# Reading a Minibinder's Interface with a Plant Zinc-Binding Protein

The surface our binder covers is a long stretch of helices and loops, where hydrophobic and aromatic side chains lie among arginines and lysines. It belongs to a reverse transcriptase zinc-binding domain-containing protein from Brassicaceae, and a 77-residue minibinder lays two helices across it.

Target sequence: MWTANYDRLPTRARLAAWGMAISPLCPFCSNYEESRDHLFLGCEYSKEVWGGVFARCHPPSHTFTNWAELLSWIRGAPPKLILLRKLATQSTVYHLWKQRNNLIHNQTSVPAATVFHAIDKEIRNIISTRRHRKHFDKLMILWLR

Starting binder: ADLEKIDKRVDSLYDDFEKRFPRFVEEYEKFAERVRKGKDSESSSDVKKFIKKVDNKFFQKVLQDLLPKIAKLLAEE

Folding the sequences together gives this model.
Amino acid sequence: MWTANYDRLPTRARLAAWGMAISPLCPFCSNYEESRDHLFLGCEYSKEVWGGVFARCHPPSHTFTNWAELLSWIRGAPPKLILLRKLATQSTVYHLWKQRNNLIHNQTSVPAATVFHAIDKEIRNIISTRRHRKHFDKLMILWLR
Amino acid sequence: ADLEKIDKRVDSLYDDFEKRFPRFVEEYEKFAERVRKGKDSESSSDVKKFIKKVDNKFFQKVLQDLLPKIAKLLAEE
Repeated sequence: MWTANYDRLPTRARLAAWGMAISPLCPFCSNYEESRDHLFLGCEYSKEVWGGVFARCHPPSHTFTNWAELLSWIRGAPPKLILLRKLATQSTVYHLWKQRNNLIHNQTSVPAATVFHAIDKEIRNIISTRRHRKHFDKLMILWLR
Repeated sequence: ADLEKIDKRVDSLYDDFEKRFPRFVEEYEKFAERVRKGKDSESSSDVKKFIKKVDNKFFQKVLQDLLPKIAKLLAEE
């Protein structure tokens, strides 16, 4: 699903390690370096966003902070739930990156709940326009509970 | 049955998408190396503009484009 190329995202930790005169710290929390795994999974801001998403997708049994555990969680489900987890994960990664960019480049900060609501709206829109397909009724039931 | 077939097609979509990523990574890494060596753009403003462009136009746009394609693939099955 995700490859080493996504691990090569220009996070602040990577750019600072290259010698650029920038802070390596996560823009959300300022407590840890902005690595891929911290930005998307380990940061308390991102965990709060994921909390809403996980509740809709049958949450993991253990909190995880690395990409391999995320990929394993996505696959550890019956086929309908795997597809929902894939949709929700893609939406979550996009919205976290977008919010990270807004904070860095536009000094715009929003609560994690606002980010979750954008994800929720996006997933509901995708499922509702396809509700006549065999499996999408059950996806909406899973998502909205 | 149908869901497993859809799942494999979604994975194939991610694989195809990731084949395009090296171009963007190479461009950003080449610029970052020139800045490190001091051969191009020594201005803090030029570095910030490039980083903003990479963040927004290359990686944010690339991530944005995946979800509609996954959704379209799911609708076709």

All structures here are computer-generated, and all binding effects are predicted from them rather than measured. Changes always refer to binder residues. Each mutant is built on the working design, the best so far, and replaces it only if predicted to bind better.

## 1. Positions 52 and 76

Problem: If the working design acquires K52->I and E76->F, which way does predicted binding move?

Solution: Probably nowhere. On helix 2, isoleucine rests against target H105 as lysine did. In the tail, E76 only grazes target R133, and phenylalanine finds no lasting partner. Neither original charge seems essential.

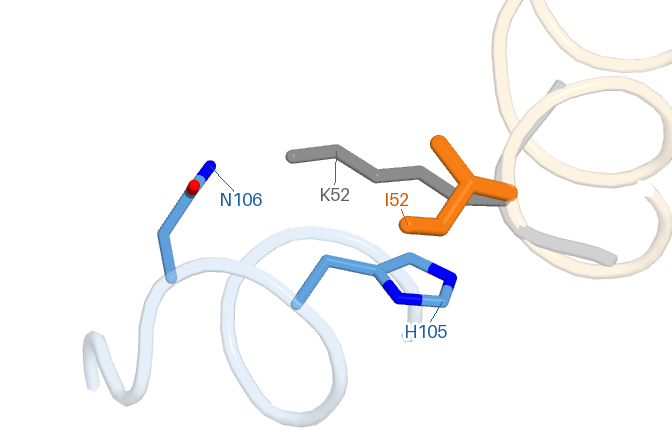
K52->I beside target H105 and N106, with the old side chain gray, the new one orange and target residues blue. Each close-up shows one of several predicted models, with close polar atoms joined by dashes; the text counts only contacts that most of the models share.

## 2. Positions 14, 29 and 77

Problem: Are Y14->F, E29->P and E77->V likely to strengthen binding?

Solution: No, they probably weaken it greatly, and no reliable complex emerges. Originally, Y14 hydrogen-bonds to target Q90, E29 pairs with target R8 and R14, and the backbone of tail residue E77 bonds to target R133. Proline is a natural suspect, since it removes a charge and can disrupt helix 1.

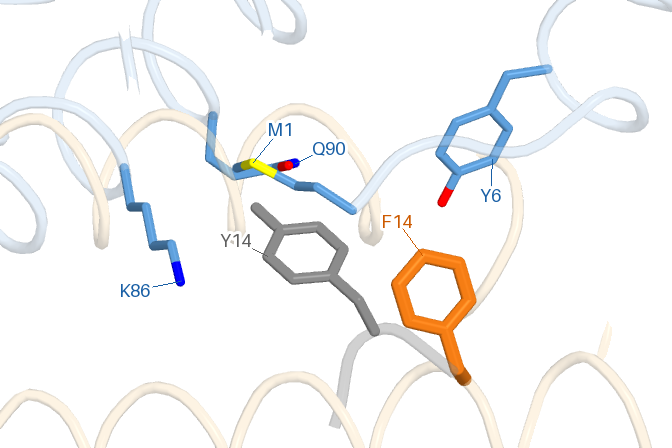
Y14->F, overlaid on the earlier pose, near target M1, Y6, K86 and Q90.

## 3. Positions 14, 66 and 71

Problem: Is Y14->F with L66->Q and A71->D a predicted upgrade?

Solution: No, it's a downgrade, with uncertain docking. Y14 and L66 meet target Q90 from opposite helices, while A71 touches target I126. Making helix 2 more polar may spoil that packing.

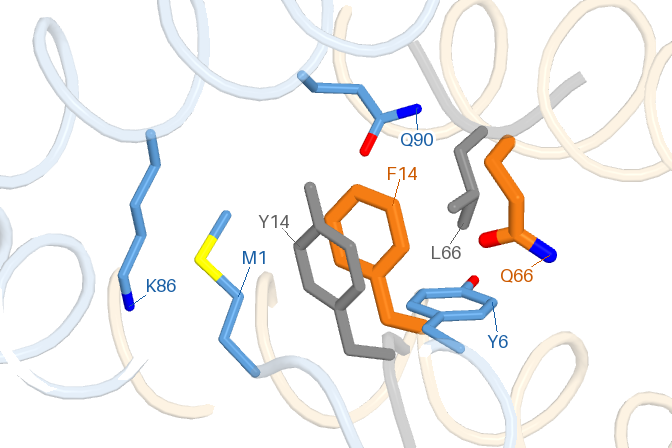
Y14->F and L66->Q, overlaid on the earlier pose, near target K86 and Q90.

## 4. Positions 11 and 66

Problem: Suppose we introduce D11->P and L66->F. Where does predicted binding go?

Solution: Downward. On helix 2, phenylalanine keeps leucine's contact with target Q90, but proline in helix 1 loses the salt bridge to target K86. A new bridge from binder D2 to target K134 apparently fails to compensate.

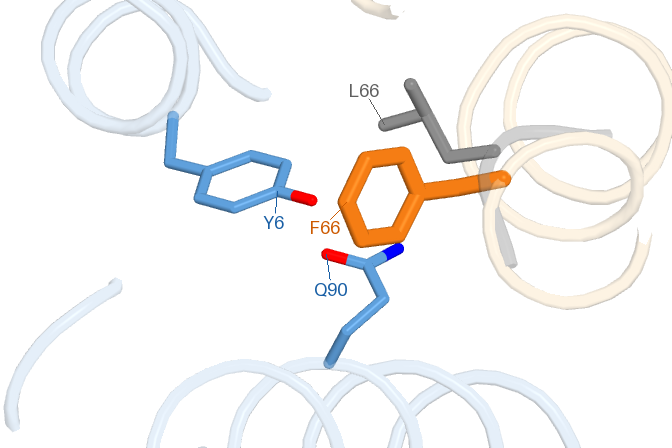
L66->F beside target Y6 and Q90.

## 5. Positions 11, 51 and 54

Problem: Should we expect tighter binding from D11->N, I51->V and V54->P?

Solution: No, expect much weaker binding, with no dependable placement. Asparagine lacks the charge that pairs with target K86. On helix 2, I51 and V54 cover target L15 and P10; shortening one and putting proline at the other may loosen that region.

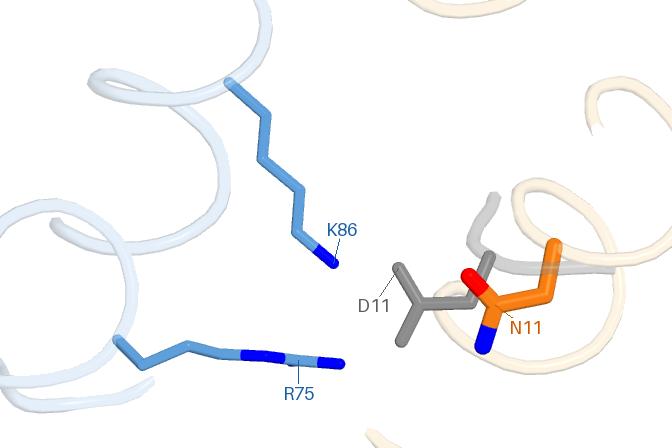
D11->N, overlaid on the earlier pose, near target R75 and K86.

## 6. Positions 11, 59 and 74

Problem: Do D11->Q, F59->D and L74->A make a predicted upgrade?

Solution: No, a large downgrade, and the binding mode is unresolved. On helix 2, F59 sits against target L9, P10 and W97, and L74 against target L87 and F136. Aspartate and alanine probably fill these hydrophobic sites poorly, while glutamine gives up the charge facing target K86.

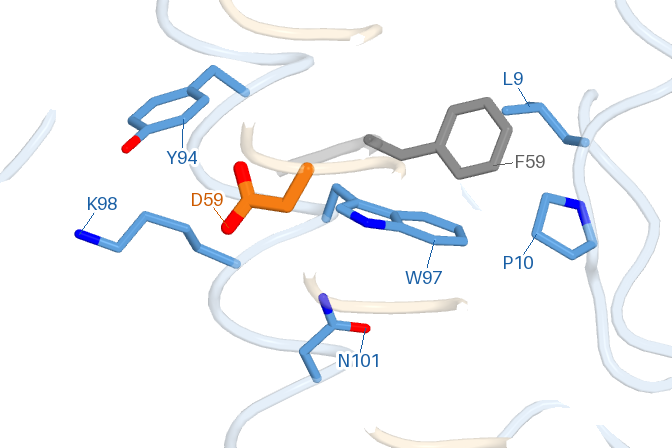
F59->D among target L9, P10 and W97.

## 7. Positions 3, 71 and 74

Problem: With L3->S, A71->W and L74->Y, which direction does predicted binding take?

Solution: Steeply downward, without a convincing complex. Serine shortens the helix 1 side chain touching target K80 and H135. On helix 2, tryptophan may crowd target I126, and tyrosine may bury a hydroxyl near target L87 and F136.

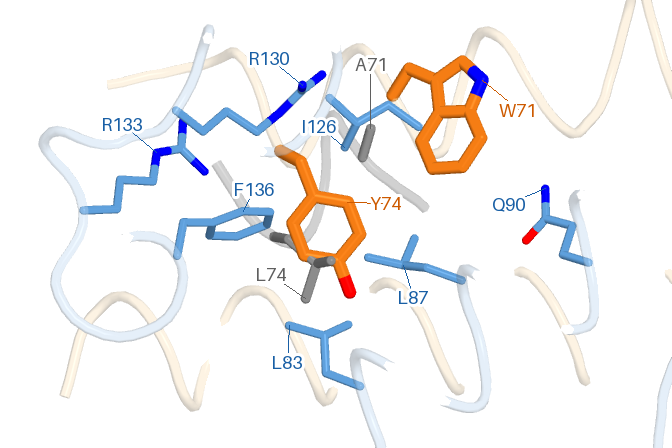
L74->Y and A71->W near target L87, I126, R130 and F136.

## 8. Positions 18 and 32

Problem: Are E18->R and A32->G likely to strengthen binding?

Solution: No, they probably weaken it sharply, leaving no trustworthy docking. E18 hydrogen-bonds to target T3, including its backbone, and A32 touches target W18. Arginine cannot accept hydrogen bonds as glutamate does, and glycine may destabilize helix 1.

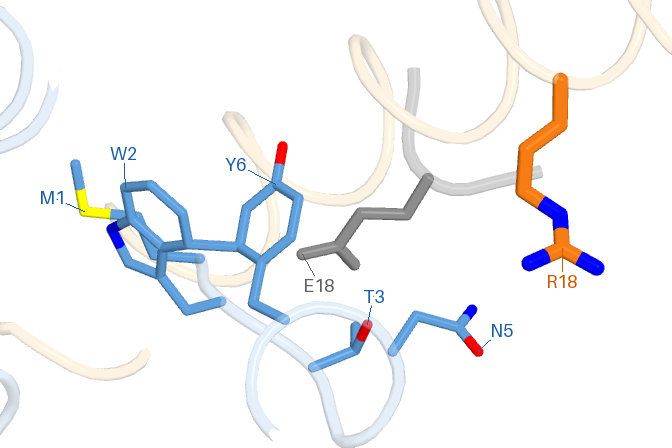
E18->R, overlaid on the earlier pose, near target M1, W2 and T3.

## 9. Positions 11, 18 and 67

Problem: Is the combination D11->V, E18->H and L67->Y a predicted upgrade?

Solution: No, it's a major downgrade, and its placement is unclear. Helix 1 loses the acids facing target K86 and T3. On helix 2, tyrosine may be too bulky for leucine's place among target Q90, S91, E122 and I126.

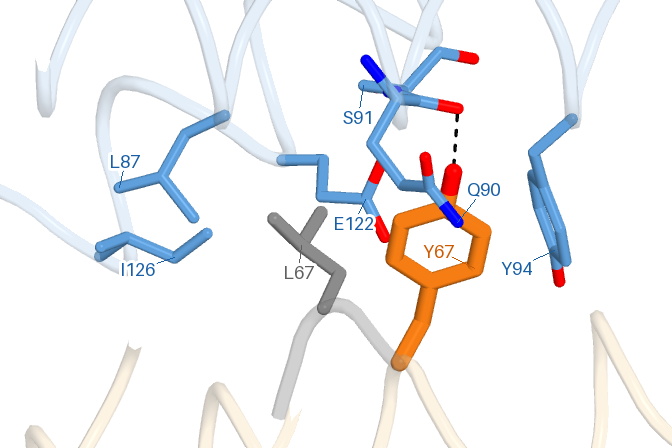
L67->Y near target Q90, S91, E122 and I126.

## 10. Positions 32 and 74

Problem: If the working design acquires A32->F and L74->F, which way does predicted binding move?

Solution: Upward. On helix 1, alanine touches only target W18, whereas phenylalanine also reaches L15 and M20. On helix 2, F74 keeps target L87 and F136 and adds L83, I126 and L139. Both rings plausibly bury more hydrophobic surface, though we cannot divide the credit. This becomes the working design.

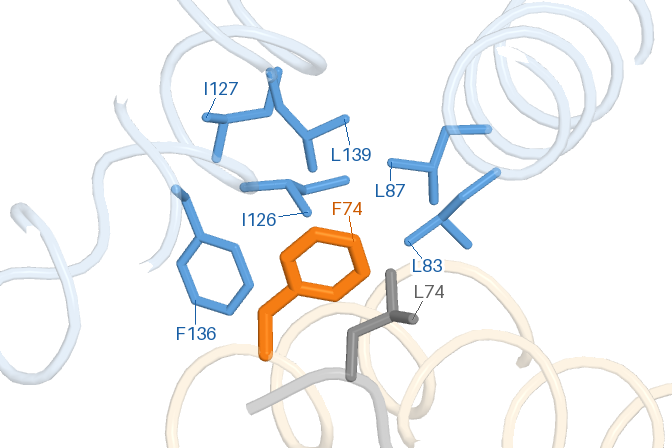
L74->F among target L83, L87, I126, F136 and L139.

## 11. Positions 18 and 67

Problem: Are E18->L and L67->E likely to strengthen binding?

Solution: No, they probably weaken it severely, and no credible complex results. Leucine cannot make the hydrogen bond from E18, on helix 1, to the target backbone, now at W2. On helix 2, glutamate may bury a charge where L67 meets target Q90 and S91.

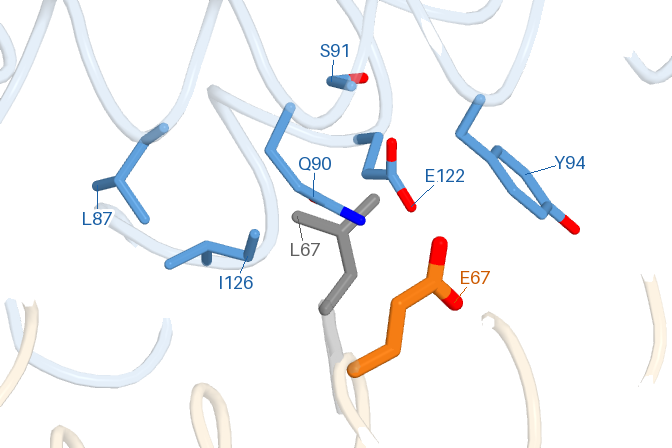
L67->E near target Q90, S91 and E122.

## 12. Positions 14, 55 and 64

Problem: Do Y14->F, D55->I and Q64->R amount to a predicted upgrade?

Solution: No, it's a sideways move. F14 still touches target W2 and Q90, and R64 keeps target Y94. Also on helix 2, isoleucine trades aspartate's salt bridge to target R100 and hydrogen bond to target H105 for packing against target P10. Neighbors may compensate: binder K53 picks up target H105, and binder N56 gains a backbone hydrogen bond with target W97.

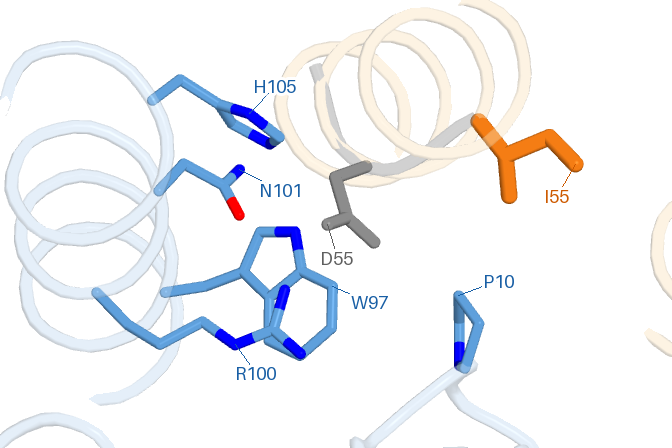
D55->I near target P10, W97, R100 and H105.

## 13. Positions 29, 52 and 56

Problem: Suppose we make E29->D, K52->S and N56->D. Where does predicted binding go?

Solution: Far downward. The shorter acid on helix 1 keeps its bridge to target R8 but loses target R14 and W18, suggesting that reach matters alongside charge. On helix 2, S52 only brushes target H105, and D56 loses the hydrogen bond to target N101.

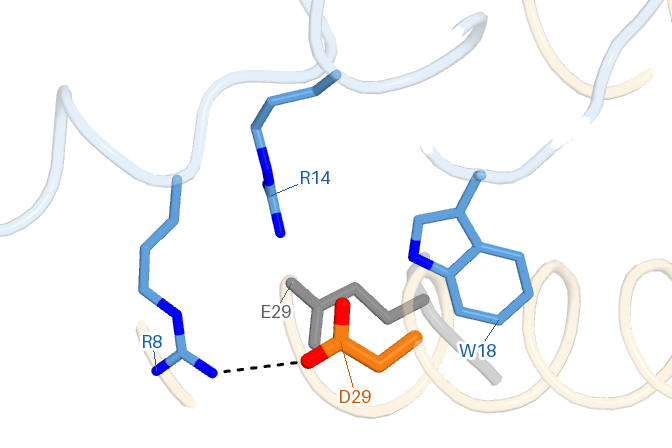
E29->D beside target R8, R14 and W18.

## 14. Positions 11, 67 and 74

Problem: Should we expect tighter binding from D11->P, L67->K and F74->L?

Solution: No, expect far weaker binding, with doubtful docking. Proline removes helix 1's charge pair with target K86 at this position, and lysine charges the helix 2 site against target Q90 and S91. Returning to leucine probably also shrinks the hydrophobic contact around target F136.

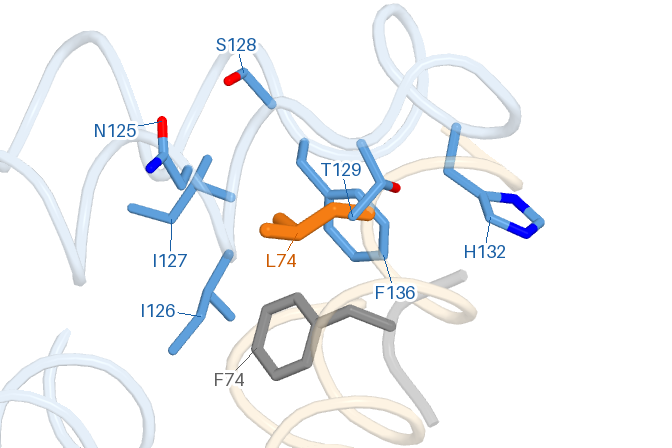
F74->L, overlaid on the earlier pose, near target I126, T129 and F136.

## 15. Positions 7, 36 and 74

Problem: Is D7->L with R36->E and F74->N a predicted upgrade?

Solution: No, it's a steep downgrade, without a reliable arrangement. On helix 1, D7 pairs with target K86, while R36 merely skims target W18 and G19. Losing that acid and placing polar asparagine in F74's hydrophobic site are the likelier causes.

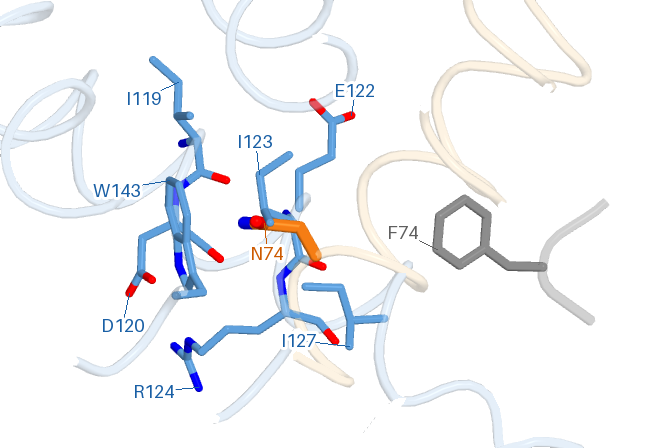
F74->N, overlaid on the earlier pose, near target I119, E122, I123 and I127.

## 16. Positions 29 and 52

Problem: With E29->G and K52->N, which direction does predicted binding take?

Solution: Sharply downward, and the complex is unresolved. Glycine offers nothing to target R8, R14 or W18 and may loosen helix 1. On helix 2, asparagine may be too short or polar to pack against target H105.

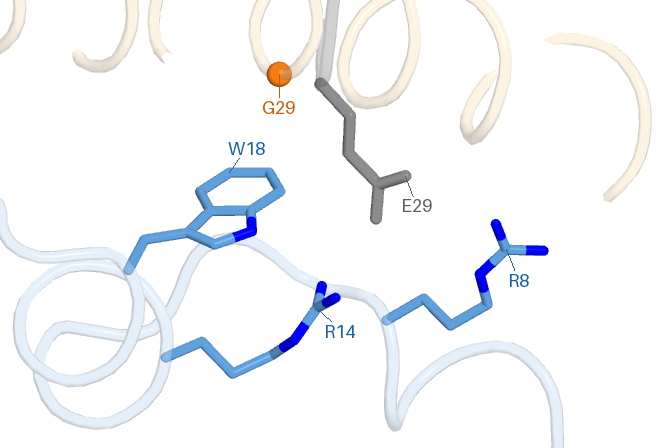
E29->G, overlaid on the earlier pose, near target R8, R14 and W18.

## 17. Positions 29 and 63

Problem: Are E29->M and L63->Y likely to strengthen binding?

Solution: No, they probably weaken it. Methionine keeps target W18 but forfeits the salt bridges to R8 and R14. On helix 2, tyrosine keeps target Y6 and Y94 and gains Q90 and V93, but loses W97. Either loss could contribute.

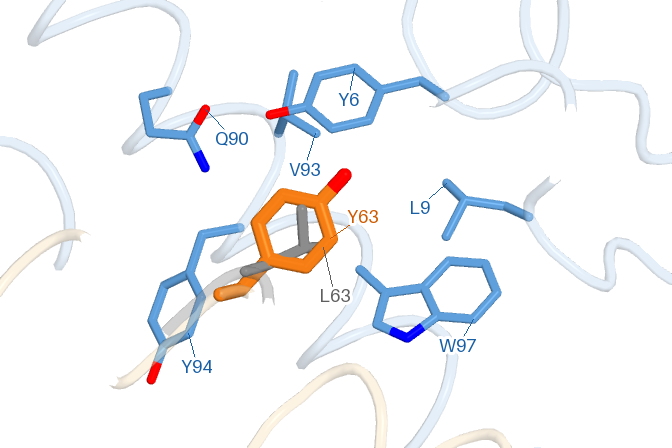
L63->Y among target Y6, Q90, V93, Y94 and W97.

## 18. Positions 14 and 52

Problem: Do Y14->R and K52->A make a predicted upgrade?

Solution: No, a large downgrade, with no convincing placement. On helix 1, arginine replaces a ring packed against target W2 and Q90 and may be repelled by nearby target K86. Alanine removes most of the side chain touching target H105.

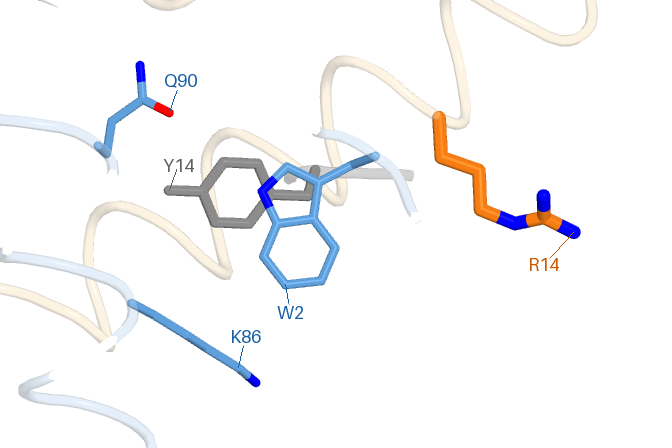
Y14->R, overlaid on the earlier pose, near target W2, K86 and Q90.

## 19. Positions 14, 59 and 63

Problem: If the working design acquires Y14->F, F59->I and L63->M, which way does predicted binding move?

Solution: Upward. F14 keeps target W2 and Q90 and adds M1 and K86. On helix 2, I59 retains target L9, P10 and W97. M63 keeps target Y94 and W97, trades Y6 for V93, and gains a backbone hydrogen bond with Q90. Flexible methionine may fit this site better, but no change is tested alone. All three are kept.

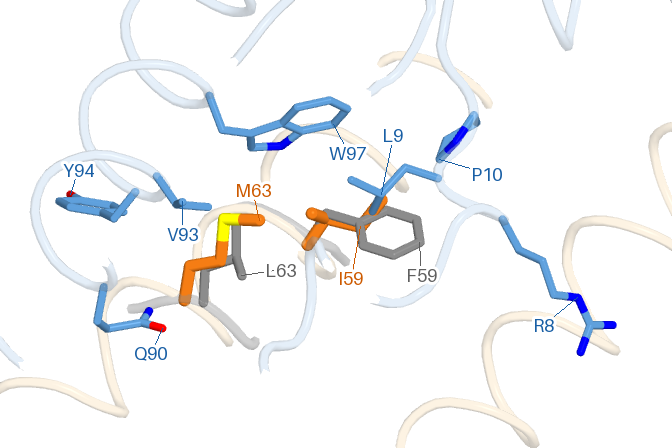
L63->M and F59->I near target L9, P10, V93, Y94 and W97.

## What the target wants

The best design is mutant 19, carrying Y14->F, A32->F, F59->I, L63->M and L74->F. It is predicted to bind far better than the start, and its interface is modelled with confidence.

Final binder: ADLEKIDKRVDSLFDDFEKRFPRFVEEYEKFFERVRKGKDSESSSDVKKFIKKVDNKFIQKVMQDLLPKIAKLFAEE

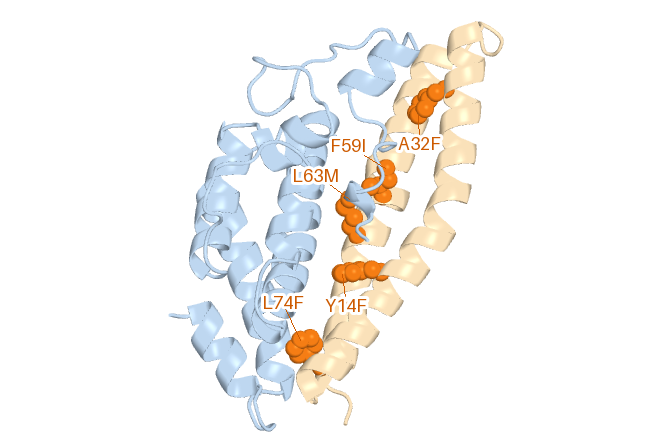
The whole final complex, with the target pale blue, the binder pale orange and side chains that differ from the start as orange spheres.

Since changes come in groups, each preference is an inference. The predictions favor phenylalanine at binder positions 32 and 74, covering the hydrophobic patches around target W18 and F136. Between them, they favor nonpolar side chains at binder 59 and 63 against target W97, leucine at 67, and an aromatic ring at 14 beside target Q90.

They also favor well-placed acids on the binder: D7 and D11 for target K86, E18 for the target's N-terminal backbone, and full-length E29 for target R8 and R14. Binder 52 tolerates lysine or isoleucine, and D55, although well connected, appears replaceable. The predictions argue against proline or glycine in the helices, shortening or removing those key acids, and polar or charged side chains at binder 59, 67 and 74.